User: A tryptophan on a strand, among serines, threonines and acidic residues, marks this site on a YaeQ family protein from Marinagarivorans. The binder is a nanobody, and both chains are numbered sequentially.

Target: MALKSKVYKTSLIVSNTDSHHYNTYDFKVACHPSETEGRMCLRLAAFALFAHENLSFTRGLCATDEPDIWQKDDTGLIERWIDLGWPDEKRIAKACGQASEVIVIAYGRNTAPWWQGLADKTPRFKRLTVIDAGESIIEDLAPLVASSMALTATISDGILWLSNGVDTVEMPLIYLKGA

Starting nanobody: QVQLVESGGGLVQPGGSLRLSCAASGSTFDLIMSGWYRQAPGKQRELVAHITGSGRTNYADSVKGRFTISRDNAKNTVYLQMNSLKPEDTAVYYCNEVRFRRRPGSRTRGTMEFSWGQGTQVTVSS

How is each step judged?

Expert: Each step changes the nanobody and is compared with the parent, the best design so far. All structures and binding outcomes are computed, with no experiment behind them.

User: What is the expected effect of arginine 56 to phenylalanine with arginine 107 to asparagine?

Expert: Probably weaker binding. In CDR2, Arg56 forms salt bridges with the target's Asp18 and Asp157, which an uncharged ring cannot replace. That is the likelier cause, since CDR3 position 107 only grazes the target either way.

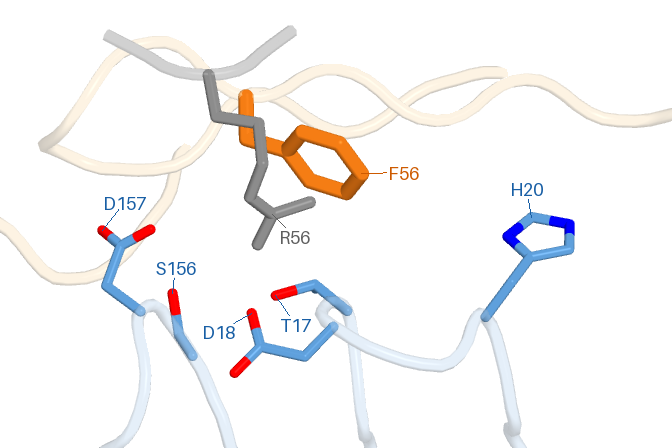
Arginine 56 to phenylalanine near the target's Asp18 and Asp157, with the old side chain gray, the new orange and target residues blue. These views use one predicted model apiece and draw its polar contacts as dashes; the discussion ignores those that don't recur across predictions.

User: True or false: serine 54 to aspartate with arginine 103 to serine strengthens binding.

Expert: False; predicted binding weakens. Ser54 in CDR2 hydrogen-bonds to the target's Asp157, whereas aspartate puts like charges together. In CDR3, Ser103 gives up the salt bridge to the target's Asp167. Either could hurt.

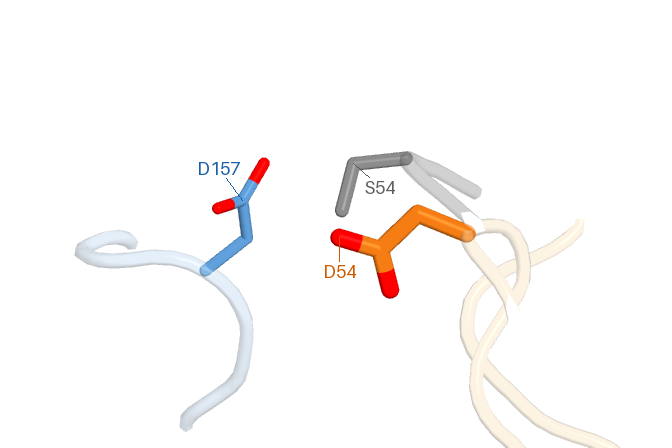
Serine 54 to aspartate beside the target's Asp157.

User: Arginine 103 to proline with arginine 109 to histidine: keep or toss?

Expert: Toss; modelled binding worsens. His109 in CDR3 adds hydrogen bonds to the target's Asp167 and Asp140 backbone, but Pro103 has no lasting contact. The lost salt bridge may outweigh those gains.

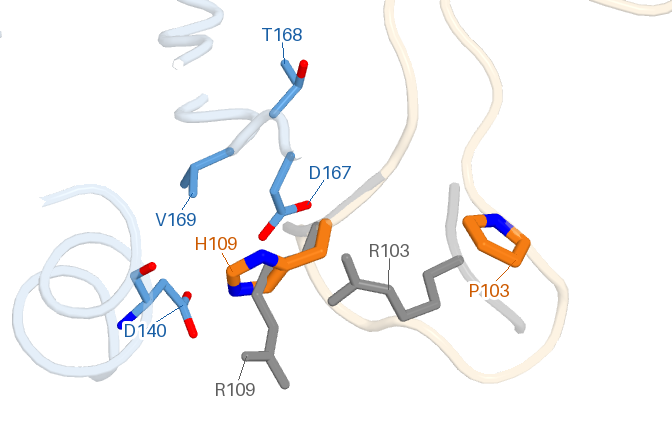
Arginine 103 to proline and arginine 109 to histidine near the target's Asp140 and Asp167.

User: What should isoleucine 32 to phenylalanine with serine 54 to threonine do?

Expert: Probably weaken binding greatly. In the parent, Ile32 of CDR1 rests against the target's Trp161 and Ser54 bonds to its Asp157. Both replacements are bulkier and might crowd the site, but the variant has no reliable pose to show this.

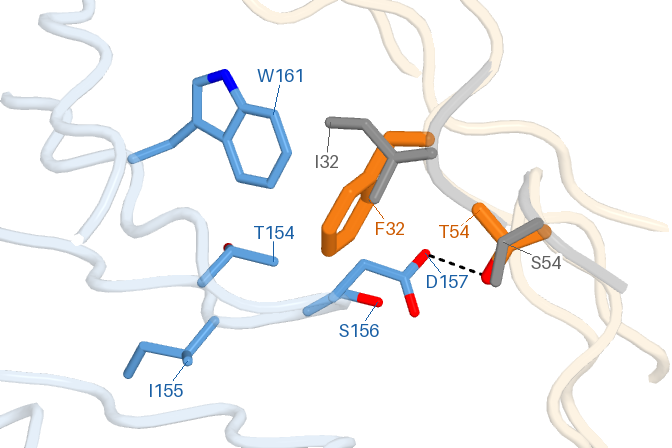
Isoleucine 32 to phenylalanine and serine 54 to threonine near the target's Trp161 and Asp157.

User: True or false: methionine 33 to glutamate with threonine 111 to methionine strengthens binding.

Expert: True, predicted binding improves, and both changes enter the parent. Met33 in CDR1 merely lies against the target's Thr17, while glutamate hydrogen-bonds to it, plausibly a better match for a hydroxyl. The binder's Gly53 also gains a backbone bond to the target's Asp157. Position 111 in CDR3 stays marginal, though its share cannot be separated.

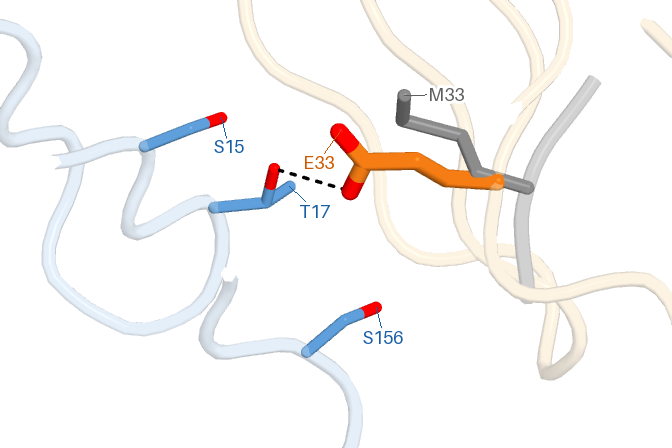
Methionine 33 to glutamate among the target's Ser15, Thr17 and Ser156.

User: Arginine 102 to lysine with glycine 110 to serine: keep or toss?

Expert: Toss; predicted binding falls sharply. These CDR3 positions retain their salt bridge to the target's Glu170 and backbone bond to its Thr168. However, Ser110 now presses against Thr168 and the binder's Phe100 loses touch with it, so the added side chain may displace the loop.

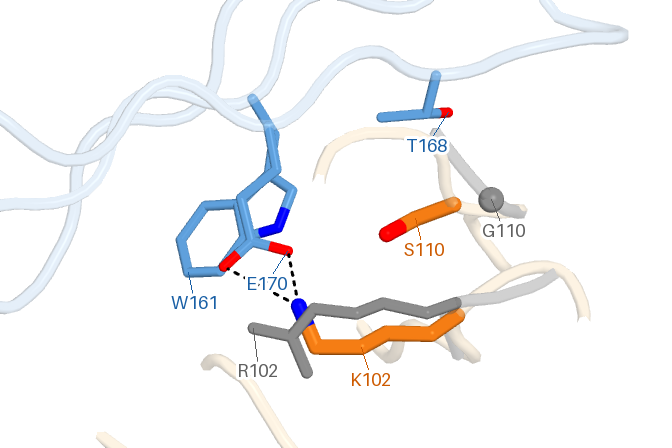
Arginine 102 to lysine and glycine 110 to serine near the target's Thr168 and Glu170.

User: What is expected from phenylalanine 100 to methionine with arginine 102 to lysine?

Expert: Probably much weaker binding. Phe100 spans the target's Trp161, Thr168 and Glu170, and methionine misses Glu170. Lys102 keeps the salt bridge but features in both recent large drops, so arginine's broader charged group may matter too.

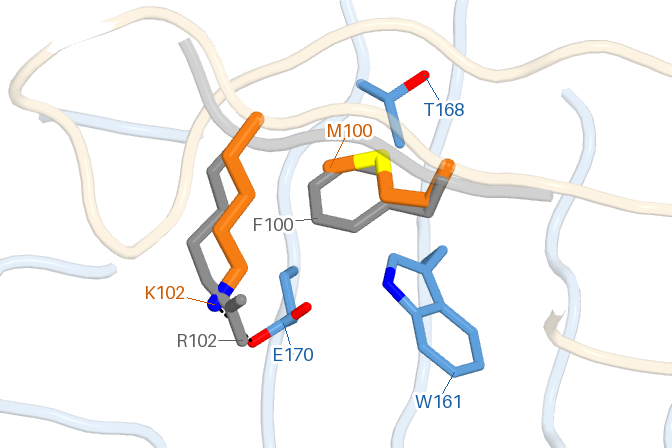
Phenylalanine 100 to methionine and arginine 102 to lysine near the target's Trp161, Thr168 and Glu170.

User: True or false: threonine 52 to proline with arginine 109 to threonine strengthens binding.

Expert: False; modelled binding weakens. Thr52 in CDR2 touches the target's Thr17 and hydrogen-bonds to its Asp157, while proline has no donor and makes only glancing contact. Thr109 still meets the target's Asp140, so position 52 is the stronger suspect.

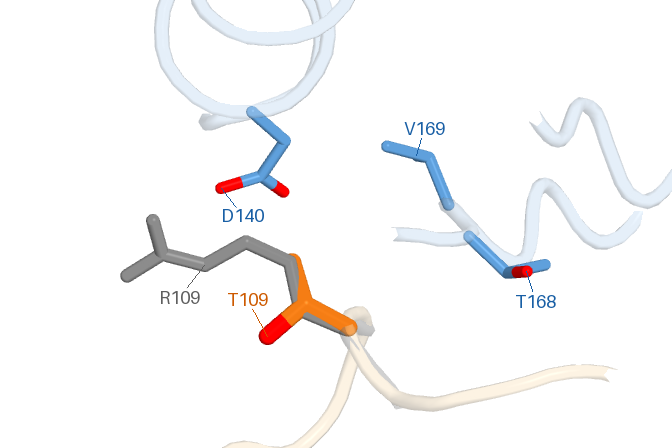
Arginine 109 to threonine near the target's Asp140.

User: Histidine 50 to aspartate with threonine 52 to methionine: keep or toss?

Expert: Toss; predicted binding worsens. His50 in CDR2 lies against the target's Tyr22 and hydrogen-bonds to it, but the shorter aspartate hardly reaches. Met52 preserves packing without the bond to the target's Asp157. Both losses may count.

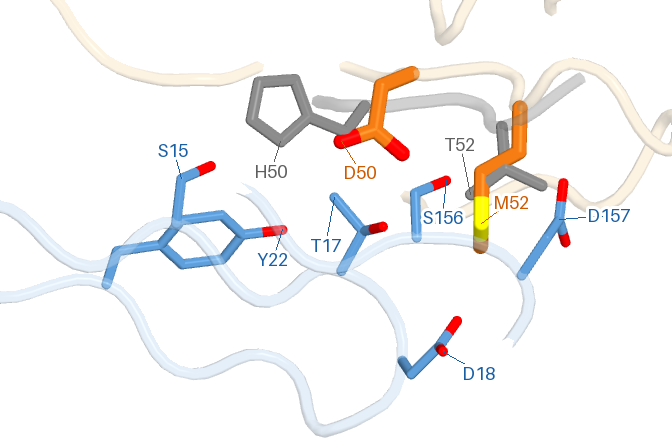
Histidine 50 to aspartate and threonine 52 to methionine near the target's Thr17, Tyr22 and Asp157.

User: What is the likely result of serine 54 to aspartate with threonine 108 to valine?

Expert: Much weaker predicted binding. Asp54 again faces the target's Asp157, and the binder's Thr52 and Gly53 lose their bonds there. In CDR3, Val108 keeps the backbone pairing with the target's Glu170 but lacks the hydroxyl that bonds to its Asp140. Disrupting both sites probably compounds the damage.

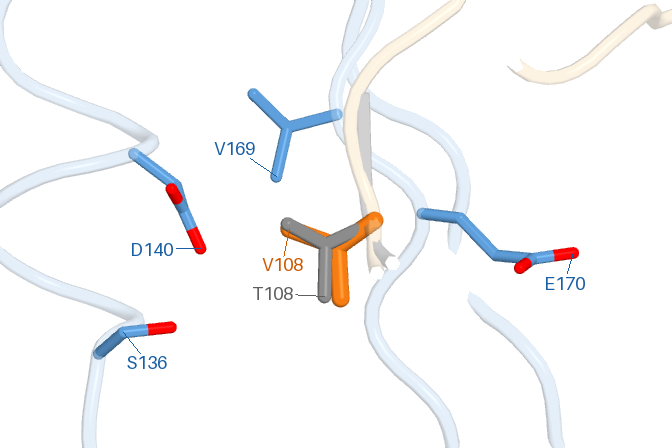
Threonine 108 to valine near the target's Asp140 and Glu170.

User: True or false: isoleucine 32 to threonine with threonine 108 to asparagine strengthens binding.

Expert: False; computed binding drops steeply. Thr32 still touches the target's Trp161, and Asn108 keeps the old bonds while adding one to its Ser136. Those contacts don't explain the drop. Less hydrophobic cover for Trp161 might, as might the binder's weakened hold on the target's Tyr22.

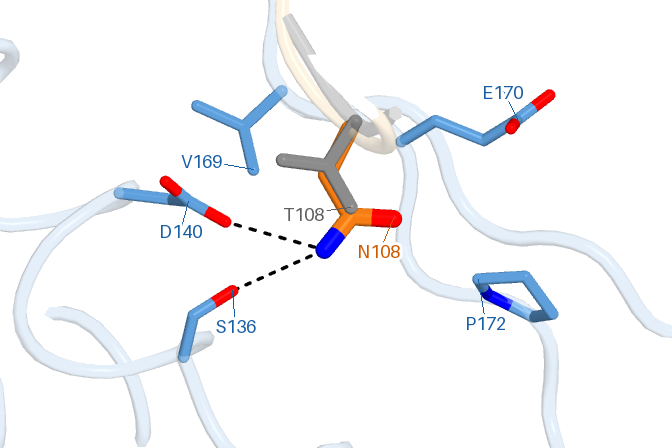
Threonine 108 to asparagine near the target's Ser136, Asp140 and Glu170.

User: Phenylalanine 100 to tyrosine with arginine 103 to lysine: keep or toss?

Expert: Either; predicted binding is about the same, so the parent stays. Tyr100 preserves the ring's packing and adds a hydrogen bond to the target's Glu170, while Lys103 retains the salt bridge to its Asp167. Both seem adequate substitutes.

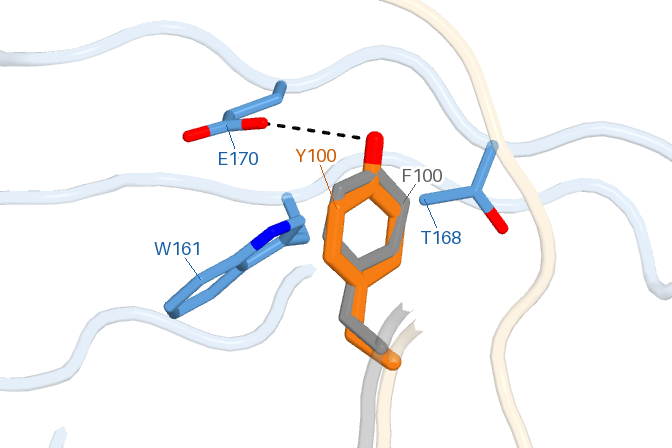
Phenylalanine 100 to tyrosine near the target's Trp161, Thr168 and Glu170.

User: What is expected from glycine 53 to alanine with arginine 103 to tyrosine?

Expert: Probably improved binding, and both changes carry forward. Ala53 keeps the backbone bond to the target's Asp157 and may steady CDR2. Tyr103 trades the salt bridge for packing and a hydrogen bond with the target's Asp167. Reaching that residue seems to matter more than charge, though neither change is tested alone.

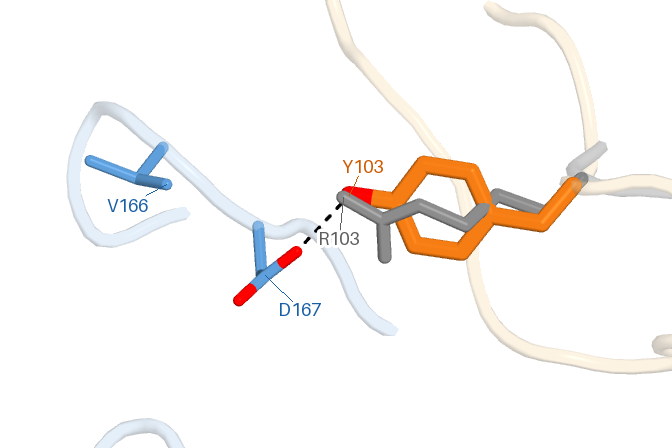
Arginine 103 to tyrosine near the target's Val166 and Asp167.

User: True or false: threonine 52 to phenylalanine with methionine 111 to phenylalanine strengthens binding.

Expert: False; predicted binding is far weaker. Phe52 keeps the packing but, like proline and methionine, cannot hydrogen-bond to the target's Asp157. The binder's Ala53 and His50 also lose their bonds to the target's Asp157 and Tyr22, suggesting the ring unsettles CDR2. Position 111 remains peripheral.

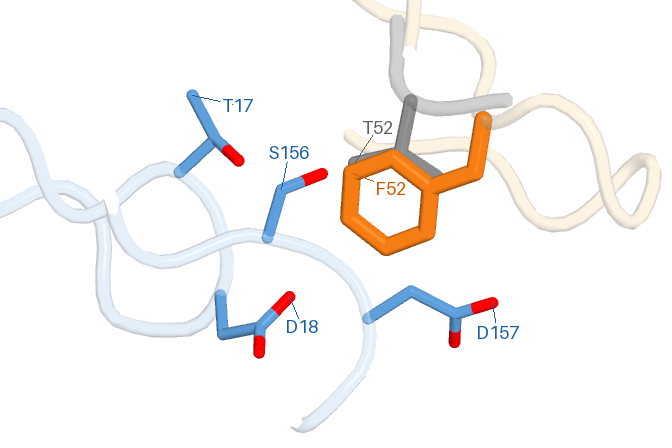
Threonine 52 to phenylalanine near the target's Thr17 and Asp157.

User: Phenylalanine 100 to aspartate with methionine 111 to tyrosine: keep or toss?

Expert: Toss; predicted binding is far worse, with no dependable pose. Met111 only brushes the target, whereas Phe100 covers its Trp161. Replacing that ring with a negative charge near the target's Glu170 is a plausible cause, though Tyr111 could contribute.

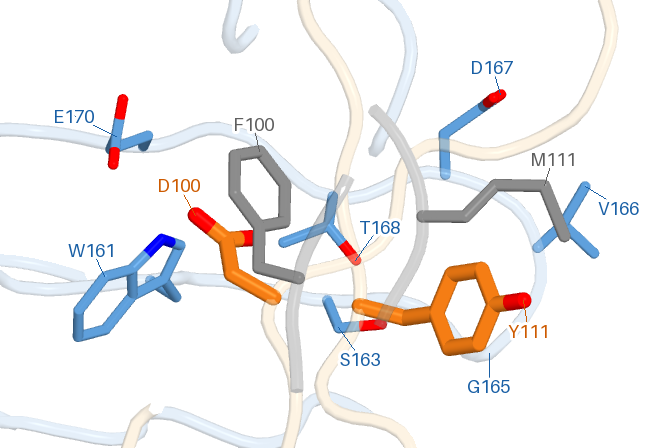
Phenylalanine 100 to aspartate and methionine 111 to tyrosine, laid onto the parent's pose near the target's Trp161, Thr168 and Glu170.

User: What should tyrosine 59 to arginine with arginine 107 to isoleucine do?

Expert: Probably leave binding about unchanged, so the parent stays. Position 59 in CDR2 goes from grazing the target's His20 to bonding with it through the backbone, and position 107 still only skims its Glu170. Both seem to sit at the interface's margin.

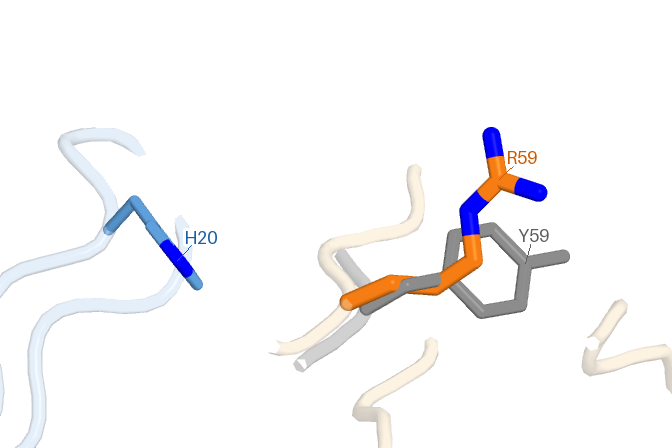
Tyrosine 59 to arginine beside the target's His20.

User: Which design comes out best?

Expert: The one with Glu33, Ala53, Tyr103 and Met111, which has a confidently modelled interface and is predicted to bind far better than the start.

Final nanobody: QVQLVESGGGLVQPGGSLRLSCAASGSTFDLIESGWYRQAPGKQRELVAHITASGRTNYADSVKGRFTISRDNAKNTVYLQMNSLKPEDTAVYYCNEVRFRRYPGSRTRGMMEFSWGQGTQVTVSS

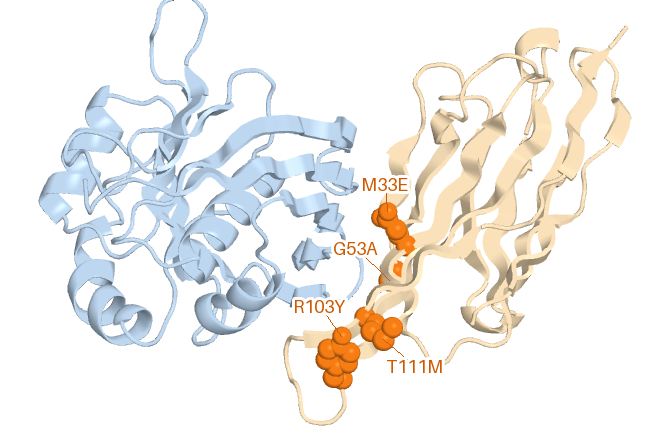
The final complex, with the target pale blue, the binder pale orange and side chains that differ from the start as orange spheres.

User: What does this target want from a binder?

Expert: The predictions favor hydrophobic cover for the target's Trp161, supplied by the binder's Ile32, Met112 and an aromatic ring at 100. The target's Asp157 suits small hydrogen-bond donors, Thr52 and Ser54. Nearby, the binder's Glu33 bonds to the target's Thr17 and Ser156, His50 to its Tyr22, and Arg56 pairs with its Asp18.

In CDR3, they favor Thr108 and Gly110 pairing backbones with the target's Glu170 and Thr168, with the threonine also bonding to its Asp140. Arg102 suits the target's Glu170, and position 103 needs a long donor such as tyrosine to reach its Asp167.

They argue against acids at binder positions 54 and 100, side chains without a donor at 52, and losing the arginine at 56 or 102. Since every step pairs changes, these preferences remain inferences.